# Substitutions in an antibody Fv against a phage gp6-like head-tail connector protein

The target is a phage gp6-like head-tail connector protein from bacteria.

Target sequence: MDELLKEFKARMKIYHSSEDDNLKMILAASKEEIQSLVGMFDLTEYPRGKELIFERGRYAYNDQLEYFYPNFQESILNISIDLMSAGEDNGN

Starting Fv, numbered sequentially along each chain: VH: DVQLQESGPSLVKPSQTLSLTCSVTGDSIIFGMWSWIRKFPGNRLEYMGYVVFLGNTYYNPSLKSRISITRDTSKNQYYLDLNSVTTEDTATYYCANGILGYWGQGTLVTVSA VL: DIVLTQSPATLSVTPGNSVSLSCRASQSVDDELHWYQQKSHESPRLLIKYASLSMSGIPSRFSGSGSGTDFTLSINSVETEDFGMYFCQQNEQNPLTFGGGTKLEIK

Structure prediction before any mutation:
């Protein structure tokens, strides 16, 4: 989360630390929500999944969270399919 | 206010399939991550696996193909099947939701001849 | 698998004193480290998530710190209700793993 917070702040161009606790909570909720939709994944192996976490975080930060799912439902589905295919290849 | 409750047999014979049910109230299981965890004698906890909204499952490799996690959204229940059990599968089994913030009360399952 | 090593295995304390419980990971888990309390005959209760974020309703005497491989749960001014088992858990990498636990008991 701390590394994720650092990266998120850079993307949002937030250069102070006065909101770090709030941003960390937003990112935690975002990661938990994305994983509850598609399952857990390695952020380094699935950069599109990490992008979803950041996008939901951005929507939440801007008080626009109600638009996130409608705008990203195709991306969420595609990542879910990719993760399902990877699991089948691993034999689990 | 999500509540989870495990149910199933407390005694299973070796080589049989252990089957447990988690009944969920307070929210629909259609959404979320729904997990099984077990606690062995001696306080060792093992994460067994999950099923999520879009149907993806994850199973701990230590359980290989012995484990299956399924759900019935019309009953708001999800299930654990563990095949070919041995006495080493004796544990307290928990169902849980999310990043393990909501847990059931647990059910002790003993595997004995 | 990522191994979480908790120390000490048992920690005896007089109520009113402060304690620290250690959790060490075999490789970096960033801050994906969570702390649970489990009292006798109860389910685990999530206290701290992401190393330092307290769950709603958790007394302020509980706090968490650390990142990477070394993590600490601190309990300031231990109360009699705090005795029980404490587990750390990581979700940086599948399979999710738990530490072996620290038993907090009355001295």
């Amino acid at each position: 989360m701390d590394e994720l917070l650092k990266e998120f702040k850079a993307r949002m161009k937030i250069y102070h630390s006065s909101e770090d606790d709030n941003l960390k909570m937003i990112l935690a909720a975002s990661k938990e929500e994305i994983q509850s939709l598609v399952g857990m994944f390695d952020l380094t192996e699935y950069p599109r999944g990490k992008e979803l976490i950041f996008e939901r975080g951005r929507y939440a930060y801007n008080d626009q969270l109600e638009y996130f799912y409608p705008n990203f439902q195709e991306s969420i589905l595609n990542i879910s399919i990719d993760l399902m295919s990877a699991g089948e290849d691993n034999g689990n | 206010d999500v509540q989870l409750q495990e149910s199933g047999p407390s005694l299973v014979k070796p080589s049989q399939t252990l089957s447990l049910t988690c009944s969920v109230t307070g929210d629909s299981i259609i959404f979320g991550m729904w997990s099984w965890i077990r606690k062995f004698p001696g306080n060792r906890l093992e994460y067994m696996g999950y099923v999520v909204f879009l149907g993806n499952t994850y199973y701990n490799p230590s359980l290989k193909s012995r484990i299956s996690i399924t759900r019935d959204t019309s009953k708001n229940q999800y299930y654990l099947d563990l095949n070919s059990v041995t006495t080493e599968d004796t544990a307290t089994y928990y169902c849980a939701n999310g990043i393990l913030g909501y847990w059931g009360q647990g059910t002790l399952v003993t595997v004995s001849a | 698998d990522i191994v979480l090593t908790q120390s000490p295995a048992t920690l005896s304390v007089t109520p009113g004193n402060s304690v620290s419980l250690s959790c060490r990971a075999s490789q970096s888990v960033d801050d994906e480290l969570h702390w649970y309390q489990q009292k006798s005959h109860e389910s685990p209760r999530l206290l701290i998530k992401y190393a330092s974020l307290s769950m709603s309703g958790i007394p302020s005497r509980f706090s968490g710190s650390g990142s990477g491989t070394d993590f600490t749960l601190s309990i300031n001014s231990v109360e009699t209700e705090d005795f029980g088992m404490y587990f750390c858990q990581q979700n940086e990498q599948n399979p999710l793993t738990f530490g072996g636990g620290t038993k907090l008991e009355i001295k």

All structures, and all verdicts on whether a substitution strengthens, weakens or maintains binding, are computed rather than measured.

## The CDR-H2 and CDR-L2 contacts and their surroundings

The first mutant is heavy-chain F53Y + light-chain Y50L. Heavy-chain F53 rests on target L37 and shares a backbone hydrogen bond with S36, while light-chain Y50 covers target M1, A28 and E32 and hydrogen-bonds to E32. The pair is predicted to be harmless but no better, so the starting design stays. The new tyrosine adds a hydrogen bond to target Y69, whereas the leucine retains only target M1. These effects may cancel, or both may be small.

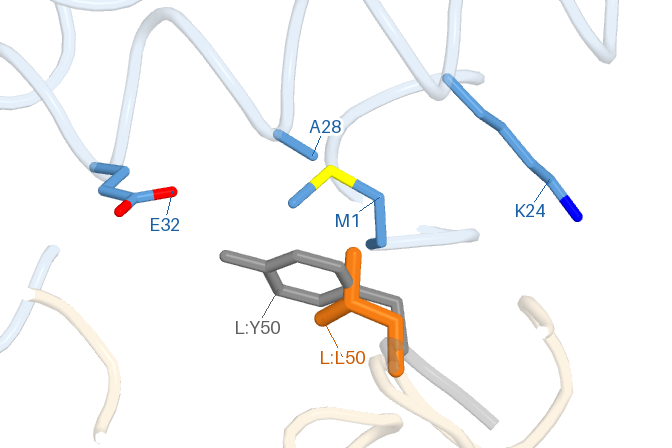
Light-chain Y50L is shown with target M1, K24, A28 and E32, with the old side chain gray, the new one orange and target residues blue. In every panel, a dashed line is a polar contact in that particular model; only those that persist from model to model count as bonds in the text.

In heavy-chain V52I + light-chain E92K, the original valine lies along target S36 to G39 and the glutamate has no consistent partner. This mutant outperforms the start in silico and becomes the best design so far. The lysine forms a salt bridge with target D42, and light-chain N94 gains contact with target M40. Since the isoleucine keeps only target S36 and V38, the charge reversal is the likelier contributor, though it is not tested alone.

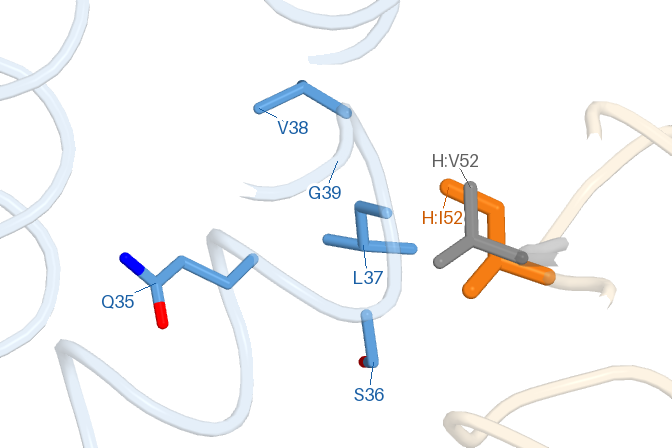
Heavy-chain V52I is shown beside target Q35 through G39.

Heavy-chain M33E + N56S replaces a methionine touching target Q35, S36 and M40, and an asparagine that meets target M84 and hydrogen-bonds to S80. The result is a predicted loss. Both new residues only graze the target, and heavy-chain Y50 loses its packing and hydrogen bond with target M40. A carboxylate probably suits this uncharged patch poorly, and serine may be too short to reach target S80.

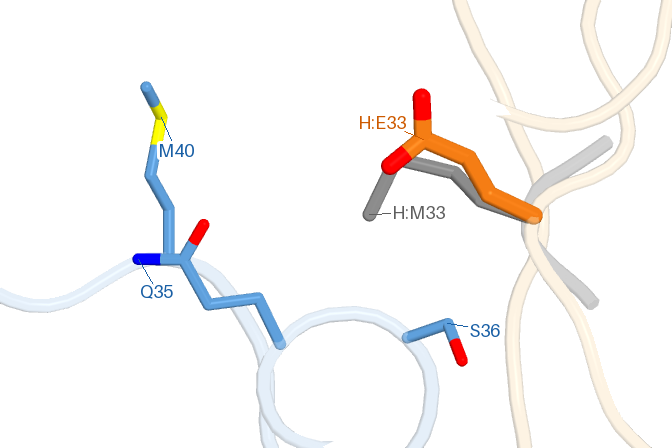
Heavy-chain M33E is shown with target Q35, S36 and M40.

Next comes heavy-chain Y59F + light-chain Y50R. The heavy-chain tyrosine brushes target N92, and the light-chain tyrosine contacts target M1 and A28 and hydrogen-bonds to E32. The mutant comes out behind in the prediction. Phenylalanine finds target N90, but arginine keeps only target A28 and forms no salt bridge with E32. A complementary charge nearby apparently does not ensure a usable geometry.

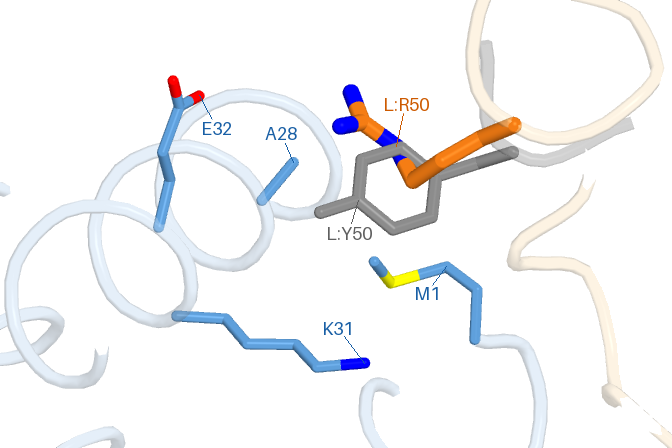
Light-chain Y50R is shown among target M1, A28, K31 and E32.

Heavy-chain N56Y + light-chain Y50F alters the residues that hydrogen-bond to target S80 and E32, respectively. It is predicted to diminish binding. The new tyrosine still meets target M84, and the phenylalanine lies against target M1, A28 and K31, but both hydrogen bonds disappear. A new bond from the heavy-chain I99 backbone to target E32 seems insufficient compensation.

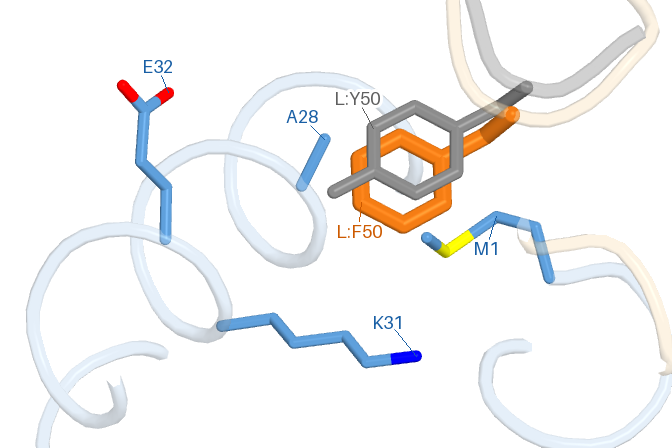
Light-chain Y50F is shown with target M1, A28, K31 and E32.

## Around the target's N-terminus and the light-chain loops

In heavy-chain M33H + light-chain D31W, the methionine starts against target Q35, S36 and M40. The aspartate touches target M1 and hydrogen-bonds to its backbone, close to the like-charged D2. The mutant underperforms in silico. Tryptophan contacts target M1 and L4 without the hydrogen bond, histidine makes only glancing contacts, and heavy-chain Y50 again loses its packing with target M40. Both replacements of heavy-chain M33 thus suggest that its flexible, nonpolar side chain helps seat target M40.

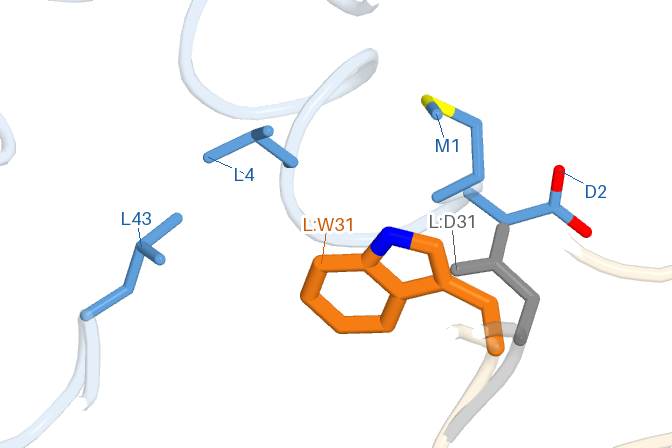
Light-chain D31W is shown near target M1, D2, L4 and L43.

Heavy-chain Y59R + light-chain Y50G revisits the tyrosine that skims target N92 and the one that engages target M1, A28 and E32. The combination is predicted to be harmful. Arginine remains marginal at target N92, and glycine makes no lasting contact. Removal of the light-chain ring and its hydroxyl is the more plausible cause.

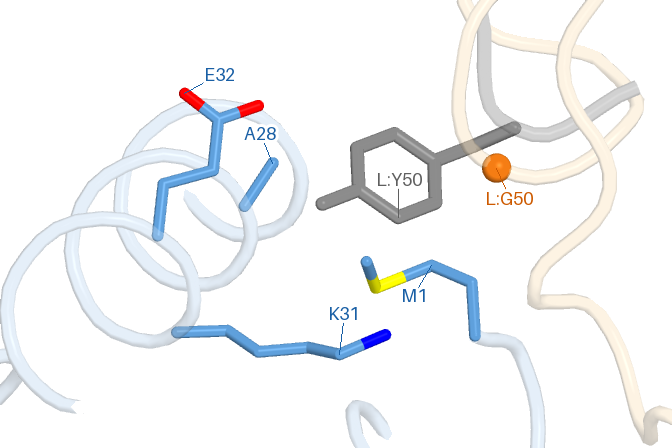
Light-chain Y50G is shown opposite target M1, A28, K31 and E32.

Light-chain L53M + Q93R changes two residues that lack stable target contacts in the best design so far. It is predicted to boost binding, and both substitutions are carried forward. Methionine settles against target K24 and M25, while arginine forms salt bridges with target D42 and E45. Either could account for the gain, one by extending nonpolar contact along a helix and the other by complementing an acidic loop.

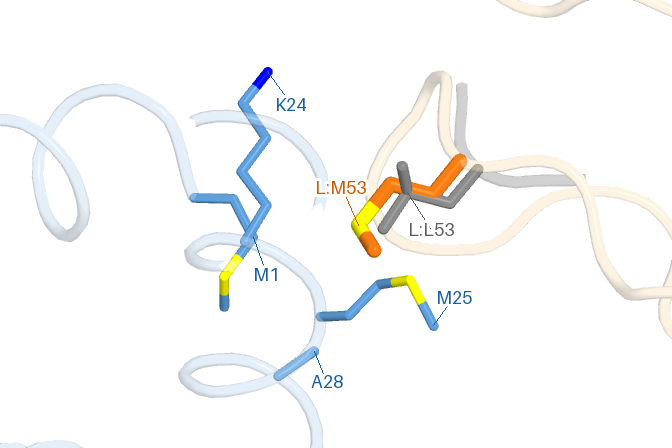
Light-chain L53M is shown with target M1, K24, M25 and A28.

The next mutant is light-chain D31N + Y50D. The original aspartate hydrogen-bonds to the backbone of target M1 and D2, and the tyrosine contacts target M1, A28 and K31 while bonding to E32. A predicted loss follows. Asparagine touches target M1 without the backbone bonds, and the new aspartate pairs with target K31. That salt bridge probably cannot repay the lost aromatic surface and hydrogen bonds.

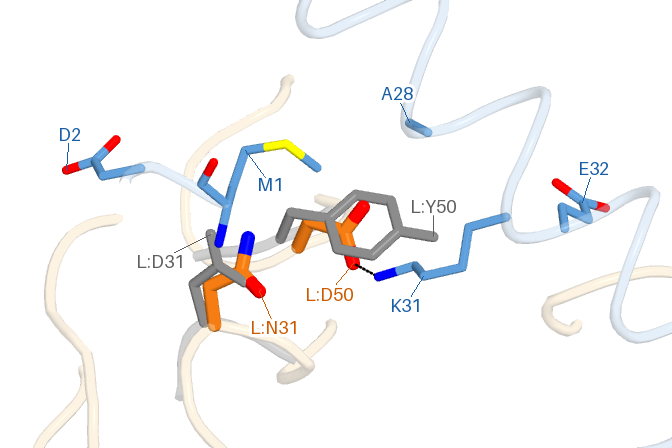
Light-chain D31N + Y50D is shown with target M1, D2, A28, K31 and E32.

## The target segment from S36 to M40

Heavy-chain F53Y + I99A changes a phenylalanine that contacts target L37 and Y69 and bonds to S36 through the backbone, together with an isoleucine resting on target E32. Predicted binding is essentially unchanged, and neither substitution is kept. Tyrosine again hydrogen-bonds to target Y69, but the S36 bond is absent, perhaps an even trade. Alanine still reaches target E32, suggesting that bulk matters little there.

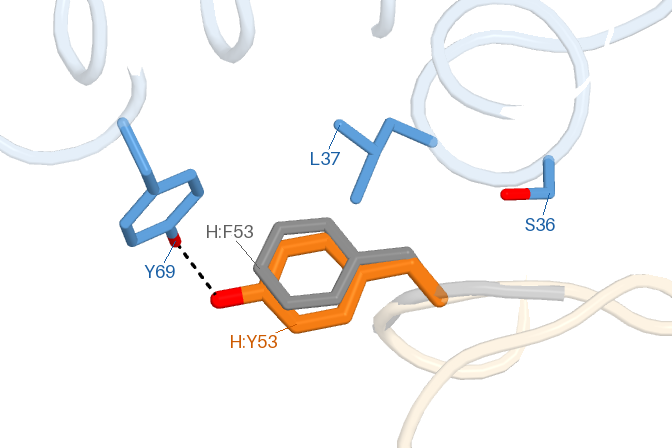
Heavy-chain F53Y is shown beside target S36, L37 and Y69.

In heavy-chain F31V + I52E, the phenylalanine initially leans on target L37 and the isoleucine on target S36 and V38. The predicted loss is large. Both replacements make only faint contact, heavy-chain Y50 stops packing against target M40, and heavy-chain F53 loses its backbone bond to target S36. Shrinking one hydrophobic residue and charging another probably unsettles the fit along this uncharged segment.

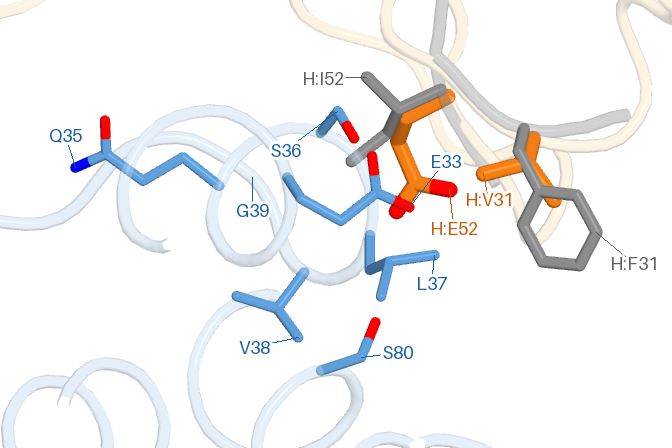
Heavy-chain F31V + I52E is shown with target E33, Q35 through G39, and S80.

Heavy-chain G32S + light-chain L96R involves residues in light contact with target S36 and M40, respectively. The pair is neutral in the prediction and is not retained. Serine stays marginal, arginine lies more closely against target M40, and heavy-chain M33 gains a backbone hydrogen bond to target S36. The contacts do not explain why these additions bring no benefit.

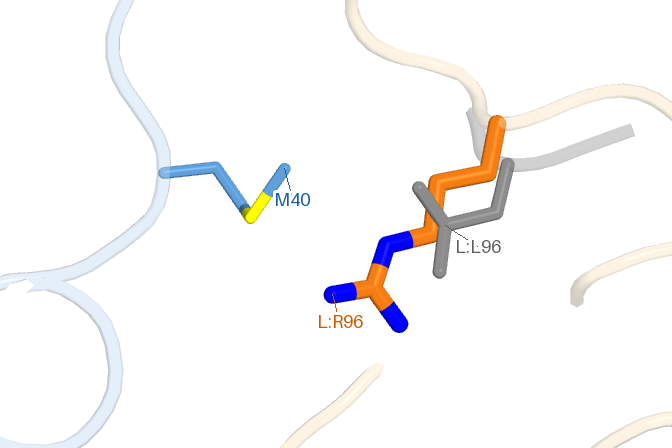
Light-chain L96R is shown next to target M40.

Heavy-chain I52L + light-chain E32G replaces the isoleucine on target S36 and V38 and a glutamate salt-bridged to target K31. The mutant comes out ahead in the prediction and is now the best design so far. Leucine moves to target G39, which heavy-chain M33 also reaches, and heavy-chain F53 and L54 gain target I76 and L77, respectively. Glycine gives up the salt bridge, and heavy-chain F53 and N56 lose their hydrogen bonds to target S36 and S80. Broader hydrophobic packing may outweigh these losses, although either substitution could drive the rearrangement.

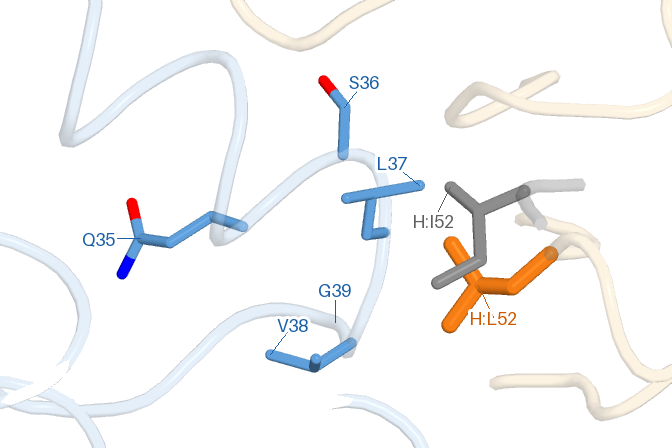
Heavy-chain I52L is shown along target Q35 through G39.

## CDR-L3 and the target loop from M40 to E45

In light-chain Y50F + K92R, the tyrosine starts against target M1, A28, K31 and E32, hydrogen-bonded to E32. The lysine lies against target D42, forms a salt bridge with it and hydrogen-bonds to T44. The mutant underperforms by a wide margin in silico. Phenylalanine loses target M1 and the E32 bond, and arginine preserves only the salt bridge. Although light-chain D31 gains a salt bridge to target K31, conserving aromaticity and charge appears insufficient without the specific hydrogen bonds and fit.

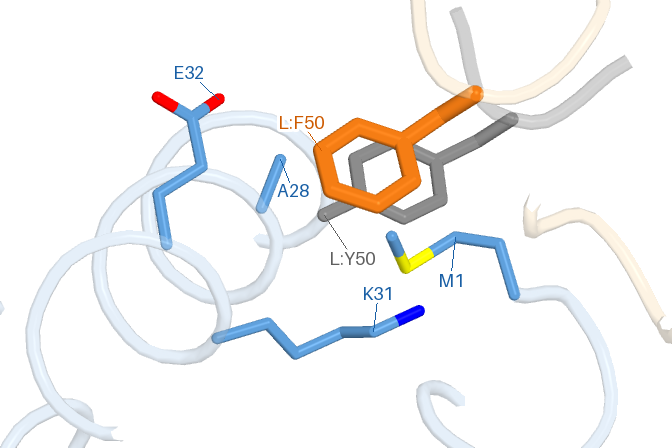
Light-chain Y50F is shown facing target M1, A28, K31 and E32.

Light-chain D31S + K92N changes the aspartate bonded to the target M1 backbone and the lysine engaging target D42 and T44. It is predicted to diminish binding sharply. Serine preserves the backbone bond and adds packing with target M1, but asparagine merely brushes target F41 and D42. The missing lysine interactions are therefore the likelier explanation.

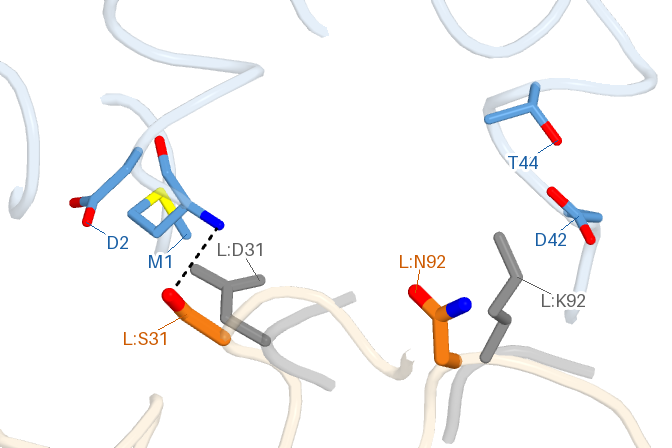
Light-chain D31S + K92N is shown with target M1, D2, D42 and T44.

Heavy-chain G32L + light-chain N94R enlarges a glycine that grazes target S36 and an asparagine in contact with target M40. This pair is predicted to be harmful. Arginine maintains the M40 contact and leucine reaches target L37, but heavy-chain F31 and F53 both lose that residue, and F53 also loses target I76. The leucine may crowd out aromatic rings that cover the patch better.

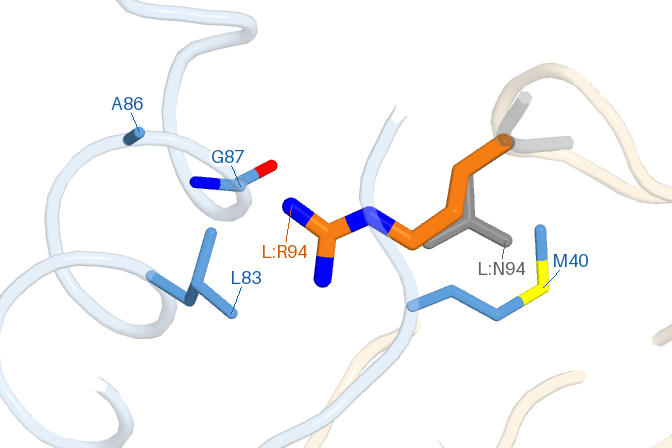
Light-chain N94R is shown with target M40, L83, A86 and G87.

In heavy-chain F53I + light-chain K92Q, the phenylalanine initially spans target L37 and I76, and the lysine holds target D42 and T44. The mutant comes out far behind in the prediction. Isoleucine retains only target L37, and glutamine offers only a hydrogen bond to target D42. Heavy-chain L52 also loses target G39, and light-chain Y50 its bond to target E32. Lost charge pairing and reduced hydrophobic reach may both contribute.

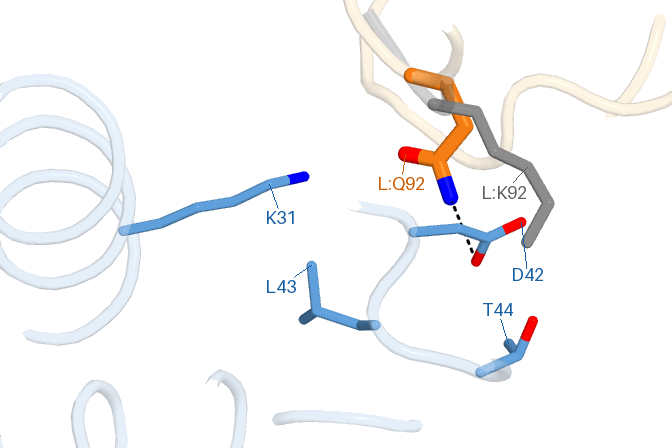
Light-chain K92Q is shown near target K31, D42, L43 and T44.

## The interface as a whole

The best design overall carries heavy-chain V52L, reached through isoleucine, and light-chain E32G + L53M + E92K + Q93R. It far outperforms the starting design in silico, and its interface is predicted with confidence.

Final Fv: VH: DVQLQESGPSLVKPSQTLSLTCSVTGDSIIFGMWSWIRKFPGNRLEYMGYVLFLGNTYYNPSLKSRISITRDTSKNQYYLDLNSVTTEDTATYYCANGILGYWGQGTLVTVSA VL: DIVLTQSPATLSVTPGNSVSLSCRASQSVDDGLHWYQQKSHESPRLLIKYASMSMSGIPSRFSGSGSGTDFTLSINSVETEDFGMYFCQQNKRNPLTFGGGTKLEIK

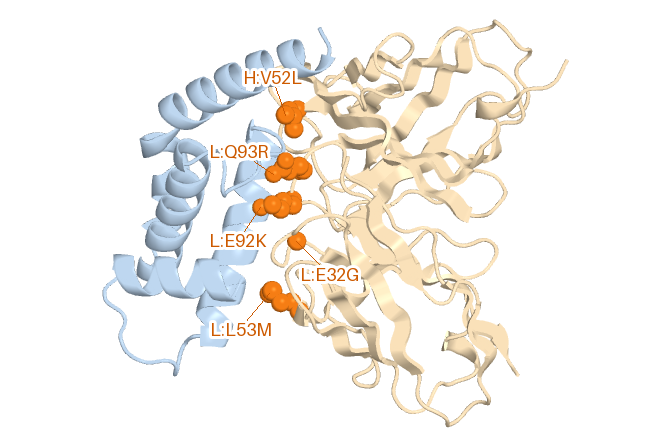
The final complex is shown with the target pale blue, the binder pale orange and side chains that differ from the start as orange spheres.

Because every mutant pairs two substitutions, preferences at single positions are inferences. The predictions favor positive charge facing the target's acidic loop, with light-chain K92 engaging target D42 and T44 and light-chain R93 engaging target D42 and E45. Lysine seems particularly suited to light-chain position 92, since mutants carrying arginine, asparagine or glutamine there all show large predicted losses.

Along target S36 to M40 and the neighboring I76 and L77, the predictions favor hydrophobic and aromatic side chains: heavy-chain F31, M33, Y50, L52, F53 and L54. Tyrosine appears acceptable at heavy-chain position 53, position 32 is best kept small, and neither mutant replacing N56 matches its parent. On the target helix bearing M25, A28 and E32, light-chain M53 supplies flexible packing, K49 a salt bridge, and Y50 both a ring and a hydrogen bond. Every mutant replacing that tyrosine falls behind except the one pairing leucine with heavy-chain F53Y.

The predictions disfavor acidic residues at heavy-chain positions 33 and 52, bulk that displaces neighboring aromatic rings, and changes that disturb heavy-chain Y50 at target M40. A salt bridge to target K31 appears dispensable, so the favored binder gives priority to covering the hydrophobic segment and complementing the acidic loop beside it.